# Design review: a minibinder for a Campylobacterales XRE family regulator

Target sequence: MHILNDLTPAELENFYRDIGKNVKNARKEKKISQMQLALAIGHNSVGHIAKAELYKYEKHFSLEQLFKISRILDISLHDLIPE

Starting binder sequence: SNFSDDEEEARQKLLNQLRDAADNVYDKLFEHEDEWDKVPLSLVDKFEAKVDAFVKAFKAGKDAKELKKYLKEVKKVGKEVLKELKEAVEAAAQ

The two are predicted to dock like this:
């Protein structure tokens, strides 16, 4: 068991930024635009995807969104979540 | 769909045009991540809402004539976003 004595707000932001970067890289590797991804998800706006890939306005992907993205991109959810 | 082949082809062409217009705006914002912060959030949200309105109209079965009206609004607000972004980029270069 670890005690979270050194987790800062900045560390949590970096976690979300790294997830967004992983989504961006995975999407680009599959040659899928942000609009194509938004259309495939079916209920998310392209604006949210664009913001979440860069953590703009503190927007980030939820676990549900990451699960759907992993299925659409045909990759492991573990490829999107940093260690 | 209940559309003729010609009508469905026109609808799909407009969806492709919507995709290209939205991708162009977001690609420019991505290229200038720091200057994106200088574009009013309300304007970015307005653009997002226009894109969503087109997609909603498309899924609701609106015909190409109606979809053109939605696309016109997307392009109008998209130009406003890109204008603000360009001004922010030019200001940062000084």
């Amino acid at each position: 068991m670890h005690i979270l004595n050194d987790l800062t707000p900045a560390e949590l932001e970096n976690f979300y930024r790294d997830i967004g970067k992983n989504v961006k890289n995975a999407r680009k590797e599959k040659k899928i635009s942000q609009m194509q991804l938004a259309l495939a998800i079916g209920h998310n706006s392209v604006g949210h995807i664009a913001k979440a890939e860069l953590y703009k306005y503190e927007k980030h992907f939820s676990l549900e969104q990451l699960f759907k993205i992993s299925r659409i991109l045909d990759i492991s959810l573990h490829d999107l979540i940093p260690e | 769909s209940n559309f003729s082949d010609d009508e469905e082809e026109a609808r799909q062409k407009l969806l492709n045009q919507l995709r290209d217009a939205a991708d162009n705006v977001y690609d420019k914002l991505f290229e200038h991540e720091d200057e994106w912060d200088k574009v009013p959030l309300s304007l970015v949200d307005k653009f997002e809402a226009k894109v969503d309105a087109f997609v909603k109209a498309f899924k609701a079965g609106k015909d190409a004539k109606e979809l053109k009206k939605y696309l016109k609004e997307v392009k109008k607000v998209g130009k406003e976003v890109l204008k603000e972004l360009k001004e922010a980029v030019e200001a940062a270069a000084q």

The target is an XRE family transcriptional regulator from Campylobacterales, possibly a single domain of it, and the binder is a helical miniprotein of 94 residues. The target site combines nonpolar surface on helices, including Met35, Leu39, Val46, Gly47, Ala50 and Leu54, with polar groups such as Lys51 and the loop residues Ser33, Ser45, Lys56 and Tyr57.

All structures and binding outcomes here are computer predictions, with nothing measured. Each mutant is built from and compared with the reference, the best design so far, which is initially the starting binder.

## Helix 3 beside target Ser45 and Lys51

The first mutant has tyrosine in place of binder Asp45, which forms a salt bridge with target Lys51. The substitution is expected to reduce affinity and is not kept. No reliable bound arrangement emerges, so the new contacts are unknown, but the loss of a negative charge beside the lysine is a plausible cause.

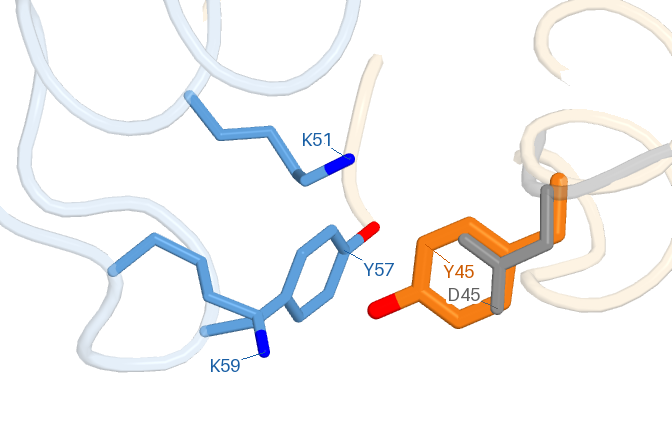
Tyrosine (new, orange) in place of binder Asp45 (old, gray), with target Lys51, Tyr57 and Lys59 in blue. In every panel, a dashed line is a polar contact in that particular model; the text counts only contacts that most of the models share.

Further along the helix, histidine goes in place of binder Asp52, which rests against target Ser45. Predicted affinity is essentially unchanged, and the reference stands. The histidine finds no lasting partner, and binder Trp36 loses its hydrogen bond to target Tyr57, suggesting that neither that bond nor the aspartate's contact contributes much.

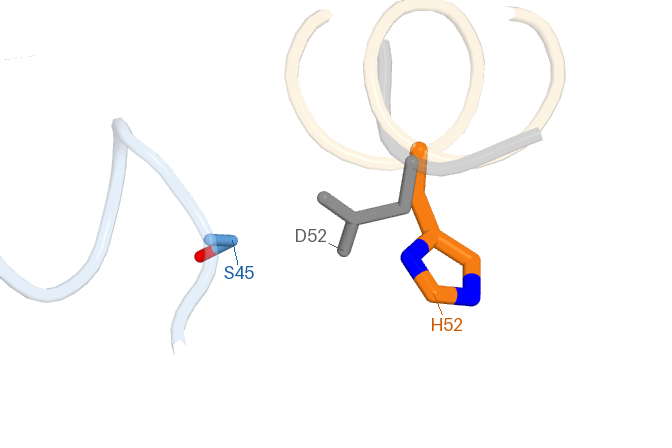
Histidine in place of binder Asp52, with target Ser45.

Lysine in place of binder Glu48 alters a residue that hydrogen-bonds to target Ser45, lies against Ser45 and Gly47, and pairs with Lys51. A large reduction in affinity is expected, and the mutant is set aside. The complex cannot be modelled with confidence. Reversing the charge probably turns attraction to target Lys51 into repulsion.

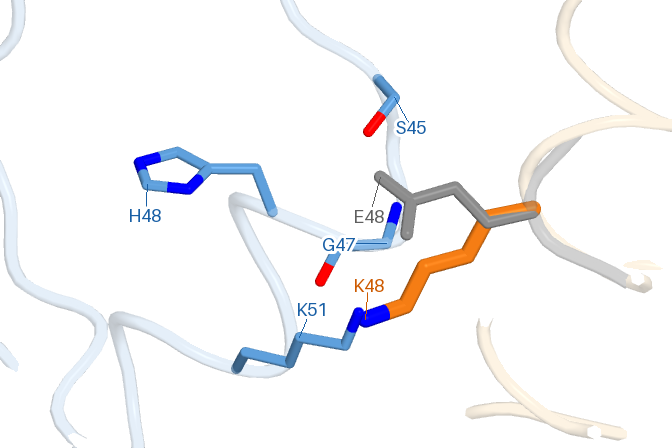
Lysine in place of binder Glu48, overlaid on the reference pose, with target Ser45, Gly47, His48 and Lys51.

## Helix 1 across target Ala50 and Met35

Binder Tyr26 covers target Val46, Gly47 and Ala50, and the next mutant has threonine in its place. This is expected to reduce affinity sharply, so tyrosine stays. The mutant's position on the target is uncertain. Glycine and alanine leave a shallow surface suited to a broad ring, which threonine is probably too short to cover.

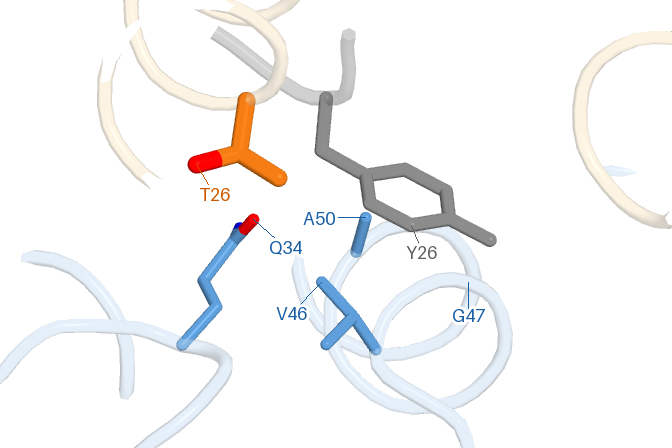
Threonine in place of binder Tyr26, with target Gln34, Val46, Gly47 and Ala50.

One turn on, tryptophan in place of binder Phe30 enlarges a ring that touches target Lys24, Gln34, Ala50, Glu53 and Leu54. Affinity is expected to stay about level, and the substitution is not adopted. Tryptophan retains only the contacts with Lys24 and Leu54, which hints that the others are dispensable.

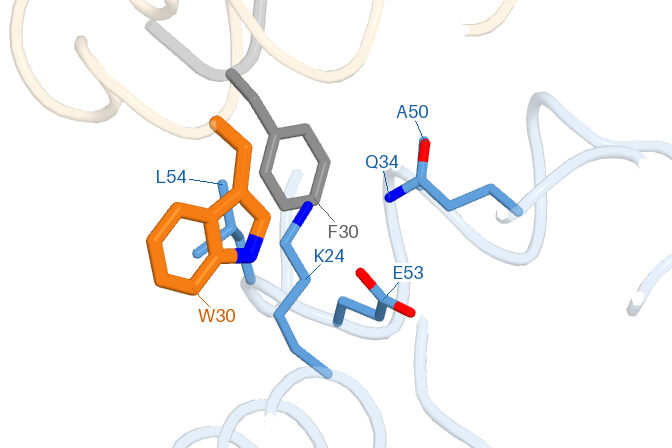
Tryptophan in place of binder Phe30, with target Lys24, Gln34, Ala50, Glu53 and Leu54.

Next comes histidine in place of binder Asp23, which hydrogen-bonds to target Ser33 and the backbone of Met35. The prediction is for greatly reduced affinity, leaving the reference as it is. No dependable binding mode is found. A compact carboxylate is well suited to accepting bonds from a hydroxyl and a neighbouring backbone amide, a geometry that histidine likely cannot reproduce.

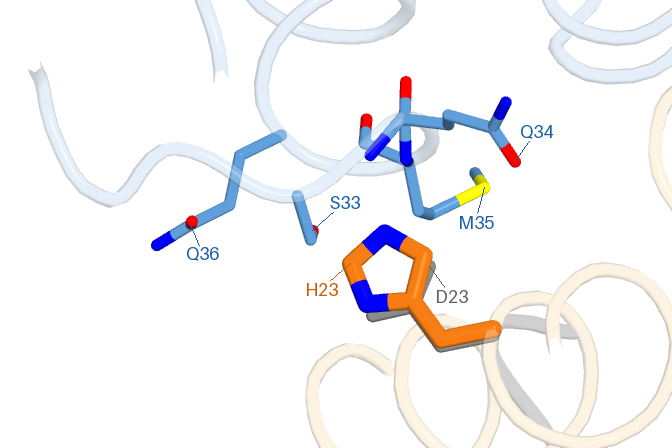
Histidine in place of binder Asp23, overlaid on the reference pose, with target Ser33, Gln34, Met35 and Gln36.

Isoleucine in place of binder Arg19 changes a side chain that leans on target Met35. It is expected to enhance affinity greatly, and this mutant becomes the reference. Isoleucine touches both Met35 and Leu39 of the target. A branched hydrocarbon probably covers this nonpolar patch without the cost of drawing a charged group out of water.

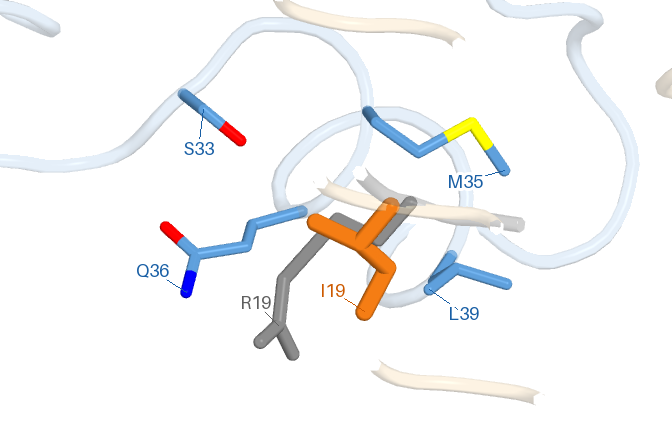
Isoleucine in place of binder Arg19, with target Ser33, Met35, Gln36 and Leu39.

## Helix 3 from target Gly42 to Lys51

With Ile19 carried forward, leucine goes in place of binder Lys59, which hydrogen-bonds to the backbone of target Gly42. Reduced affinity is expected, so lysine is retained. Leucine makes no consistent contact with the target. Its side chain cannot donate a hydrogen bond and apparently finds no nonpolar surface to compensate.

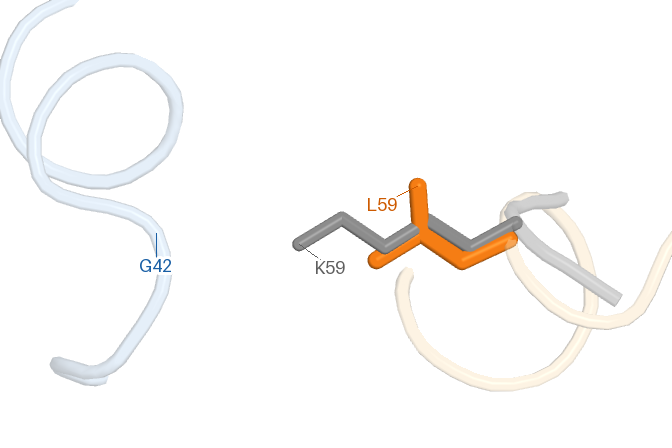
Leucine in place of binder Lys59, with target Gly42.

Aspartate in place of binder Glu48 shortens the acid that meets target Ser45, Gly47 and Lys51. This substitution is expected to enhance affinity and joins Ile19 in the reference. Aspartate keeps the salt bridge to Lys51 while giving up the other contacts. Taken with the lysine mutant, this suggests that negative charge is what matters here. The shorter chain may lose less freedom on binding, though the contacts alone do not explain the gain.

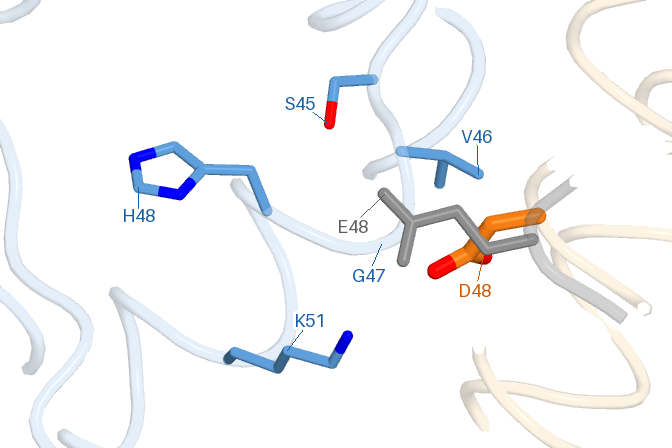
Aspartate in place of binder Glu48, with target Ser45, Val46, Gly47, His48 and Lys51.

## The target's Met35 and Leu39 patch

Binder Ile19 sits against target Met35 and Leu39, and the next mutant puts glutamate in its place. Predicted affinity drops steeply, so isoleucine remains. Glutamate still reaches both residues, which points to chemistry as the cause: a carboxylate is costly to bury against nonpolar side chains. Both charged residues seen at this position fare far worse than isoleucine.

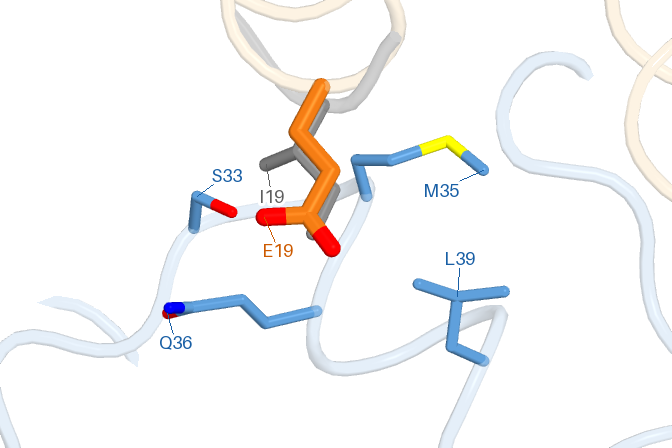
Glutamate in place of binder Ile19, with target Ser33, Met35, Gln36 and Leu39.

## The target surface from Val46 to Tyr57

Leucine in place of binder Val44 lengthens a helix 3 residue that only grazes target Lys51. Enhanced affinity is expected, and Leu44 enters the reference. Leucine just brushes target Tyr57, while binder Glu33 loses its backbone hydrogen bond to target Lys56 and binder Trp36 loses contact with target Lys51. These changes do not account for the gain. One possibility is that leucine suits a helix better than the beta-branched valine.

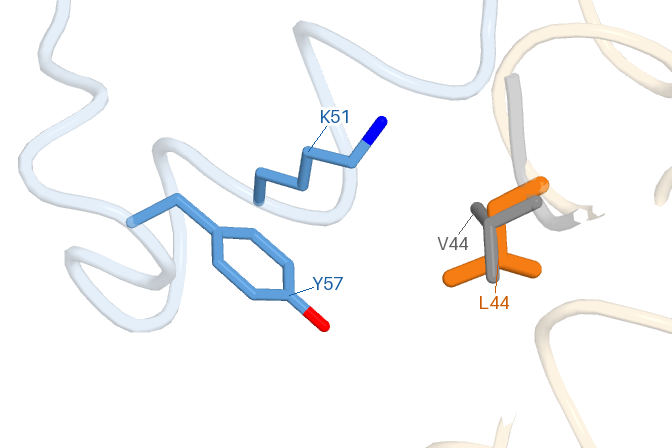
Leucine in place of binder Val44, with target Lys51 and Tyr57.

Threonine then goes in place of binder Phe30, whose ring now contacts target Lys24, Gln34, Ala50 and Leu54. The substitution is expected to enhance affinity and is carried forward. Threonine makes only glancing contact with Lys24 and Leu54. Elsewhere, binder Ile19 gains contact with target Gln36, and binder Lys59 loses its bond to target Gly42. As the tryptophan mutant also suggests, phenylalanine's contacts seem to add little, and a smaller residue may let helix 1 settle more favorably.

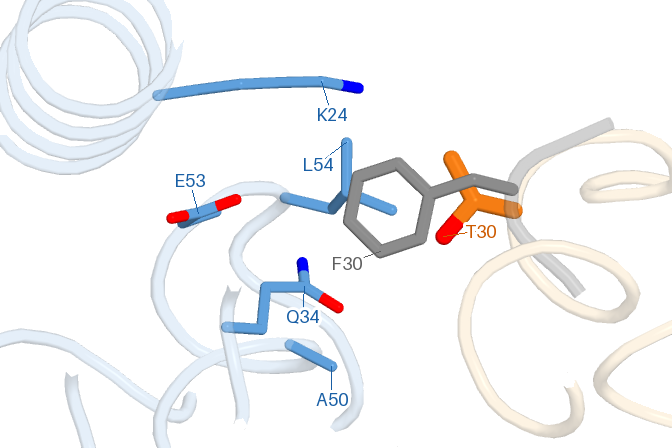
Threonine in place of binder Phe30, with target Lys24, Gln34, Ala50, Glu53 and Leu54.

Arginine in place of binder Tyr26 exchanges the ring over target Val46, Gly47 and Ala50 for a long, charged chain. Affinity is expected to be much reduced, and the reference holds. Arginine reaches Val46 and Ala50 but misses Gly47. Binder Glu33 regains its backbone bond to target Lys56, but binder Asp48 loses its salt bridge, and binder Ile19 and Asp23 lose packing against target Gln36 and Met35, respectively. Since threonine also fares badly, this surface likely calls for a flat, uncharged ring.

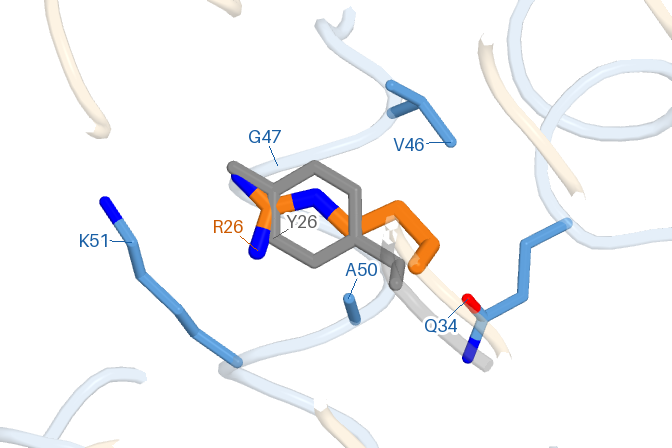
Arginine in place of binder Tyr26, with target Gln34, Val46, Gly47, Ala50 and Lys51.

On helix 2, phenylalanine goes in place of binder Trp36, which lies against target Ala50, Leu54 and Lys56. This is expected to reduce affinity, so tryptophan is kept. Phenylalanine contacts target Lys51, Leu54, Lys56 and Tyr57. The backbones of binder Glu33 and Val39 gain hydrogen bonds to target Lys56 and Tyr57, respectively, and binder Asp37 adds packing against Lys56. However, the ring leaves target Ala50, and binder Ile19 loses target Gln36. The larger indole may seat the binder better, in a way that added contacts nearby cannot replace.

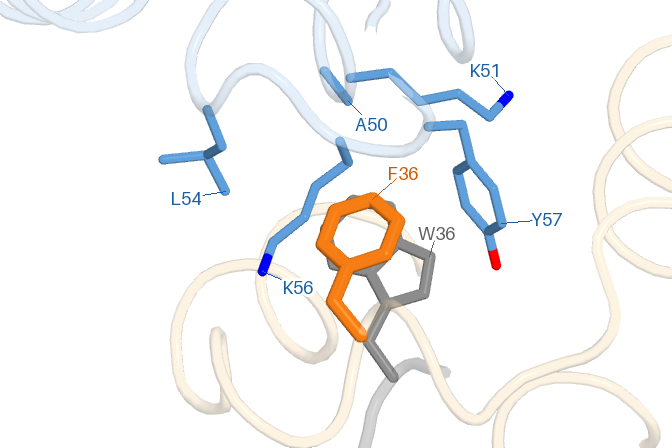
Phenylalanine in place of binder Trp36, with target Ala50, Lys51, Leu54, Lys56 and Tyr57.

## The rim of the interface

Valine in place of binder Leu15 trims a helix 1 residue that only skims target Leu39. No appreciable change in affinity is predicted, and leucine stays. Valine touches Leu39 just as lightly, and binder Lys59 recovers its bond to target Gly42. The position seems too peripheral for this modest change to matter.

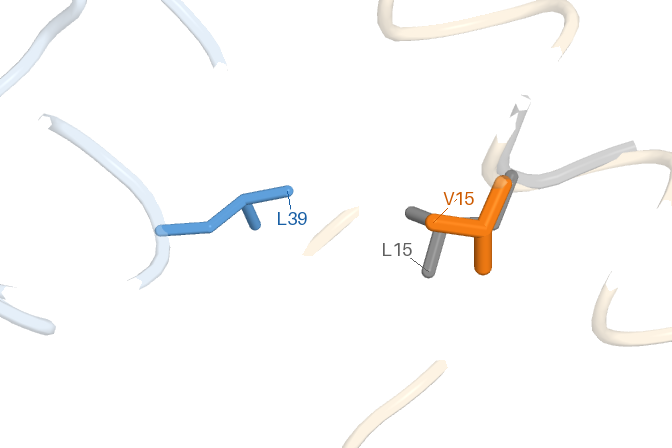
Valine in place of binder Leu15, with target Leu39.

Binder Leu44 has marginal contact with target Tyr57, and this mutant carries glutamate in its place. Expected affinity is about the same, so the reference keeps leucine. Glutamate lies against target Lys51 and forms a salt bridge with it, perhaps offset by the cost of shedding water. Leucine and glutamate both favor helices more than valine does, which fits a mainly structural role for this position.

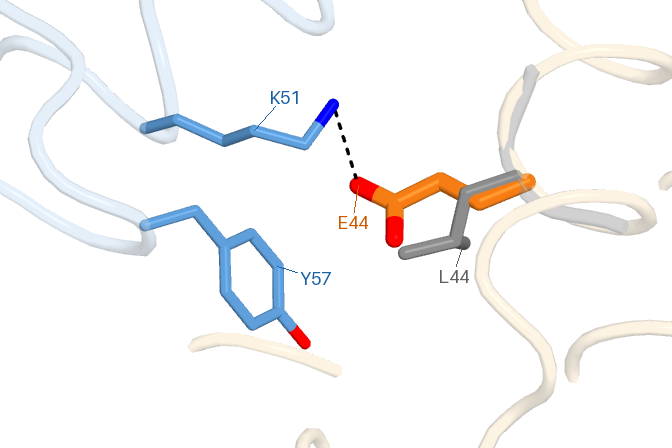
Glutamate in place of binder Leu44, with target Lys51 and Tyr57.

## The whole interface

The best design in the series has isoleucine in place of Arg19, threonine in place of Phe30, leucine in place of Val44 and aspartate in place of Glu48. Its interface is modelled with confidence, and together the substitutions are expected to enhance affinity greatly over the starting binder.

Final binder sequence: SNFSDDEEEARQKLLNQLIDAADNVYDKLTEHEDEWDKVPLSLLDKFDAKVDAFVKAFKAGKDAKELKKYLKEVKKVGKEVLKELKEAVEAAAQ

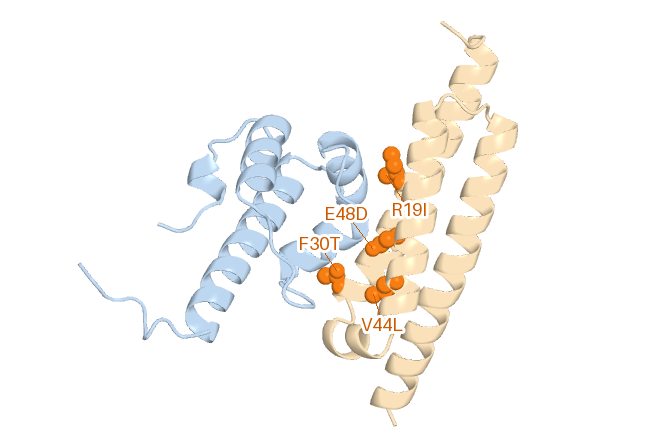
The final complex, with the target in pale blue, the binder in pale orange and the side chains that differ from the start as orange spheres.

The predictions favor a binder that covers target Met35 and Leu39 with nonpolar side chains, notably isoleucine at position 19. Binder Leu18, Ala22, Val51 and Val55 share that patch, though no mutant tests them. Aromatic residues are favored over the neighbouring surface, with binder Tyr26 across target Val46, Gly47 and Ala50, and binder Trp36 against target Ala50, Leu54 and Lys56.

The preferred polar anchors are short acids: binder Asp23 for target Ser33 and the Met35 backbone, and binder Asp48 for target Lys51. The binder also does better with Asp45 than tyrosine and with Lys59 than leucine, although neither holds a steady contact in the final model. Position 30 favors threonine over large rings, position 44 accepts leucine or glutamate, and positions 15 and 52 tolerate the substitutions tried.

The predictions argue most strongly against a charge at binder position 19, a positive charge at 48, histidine at 23 and loss of the ring at 26. They reward side chains whose chemistry matches the target surface more consistently than side chains that simply touch more of it.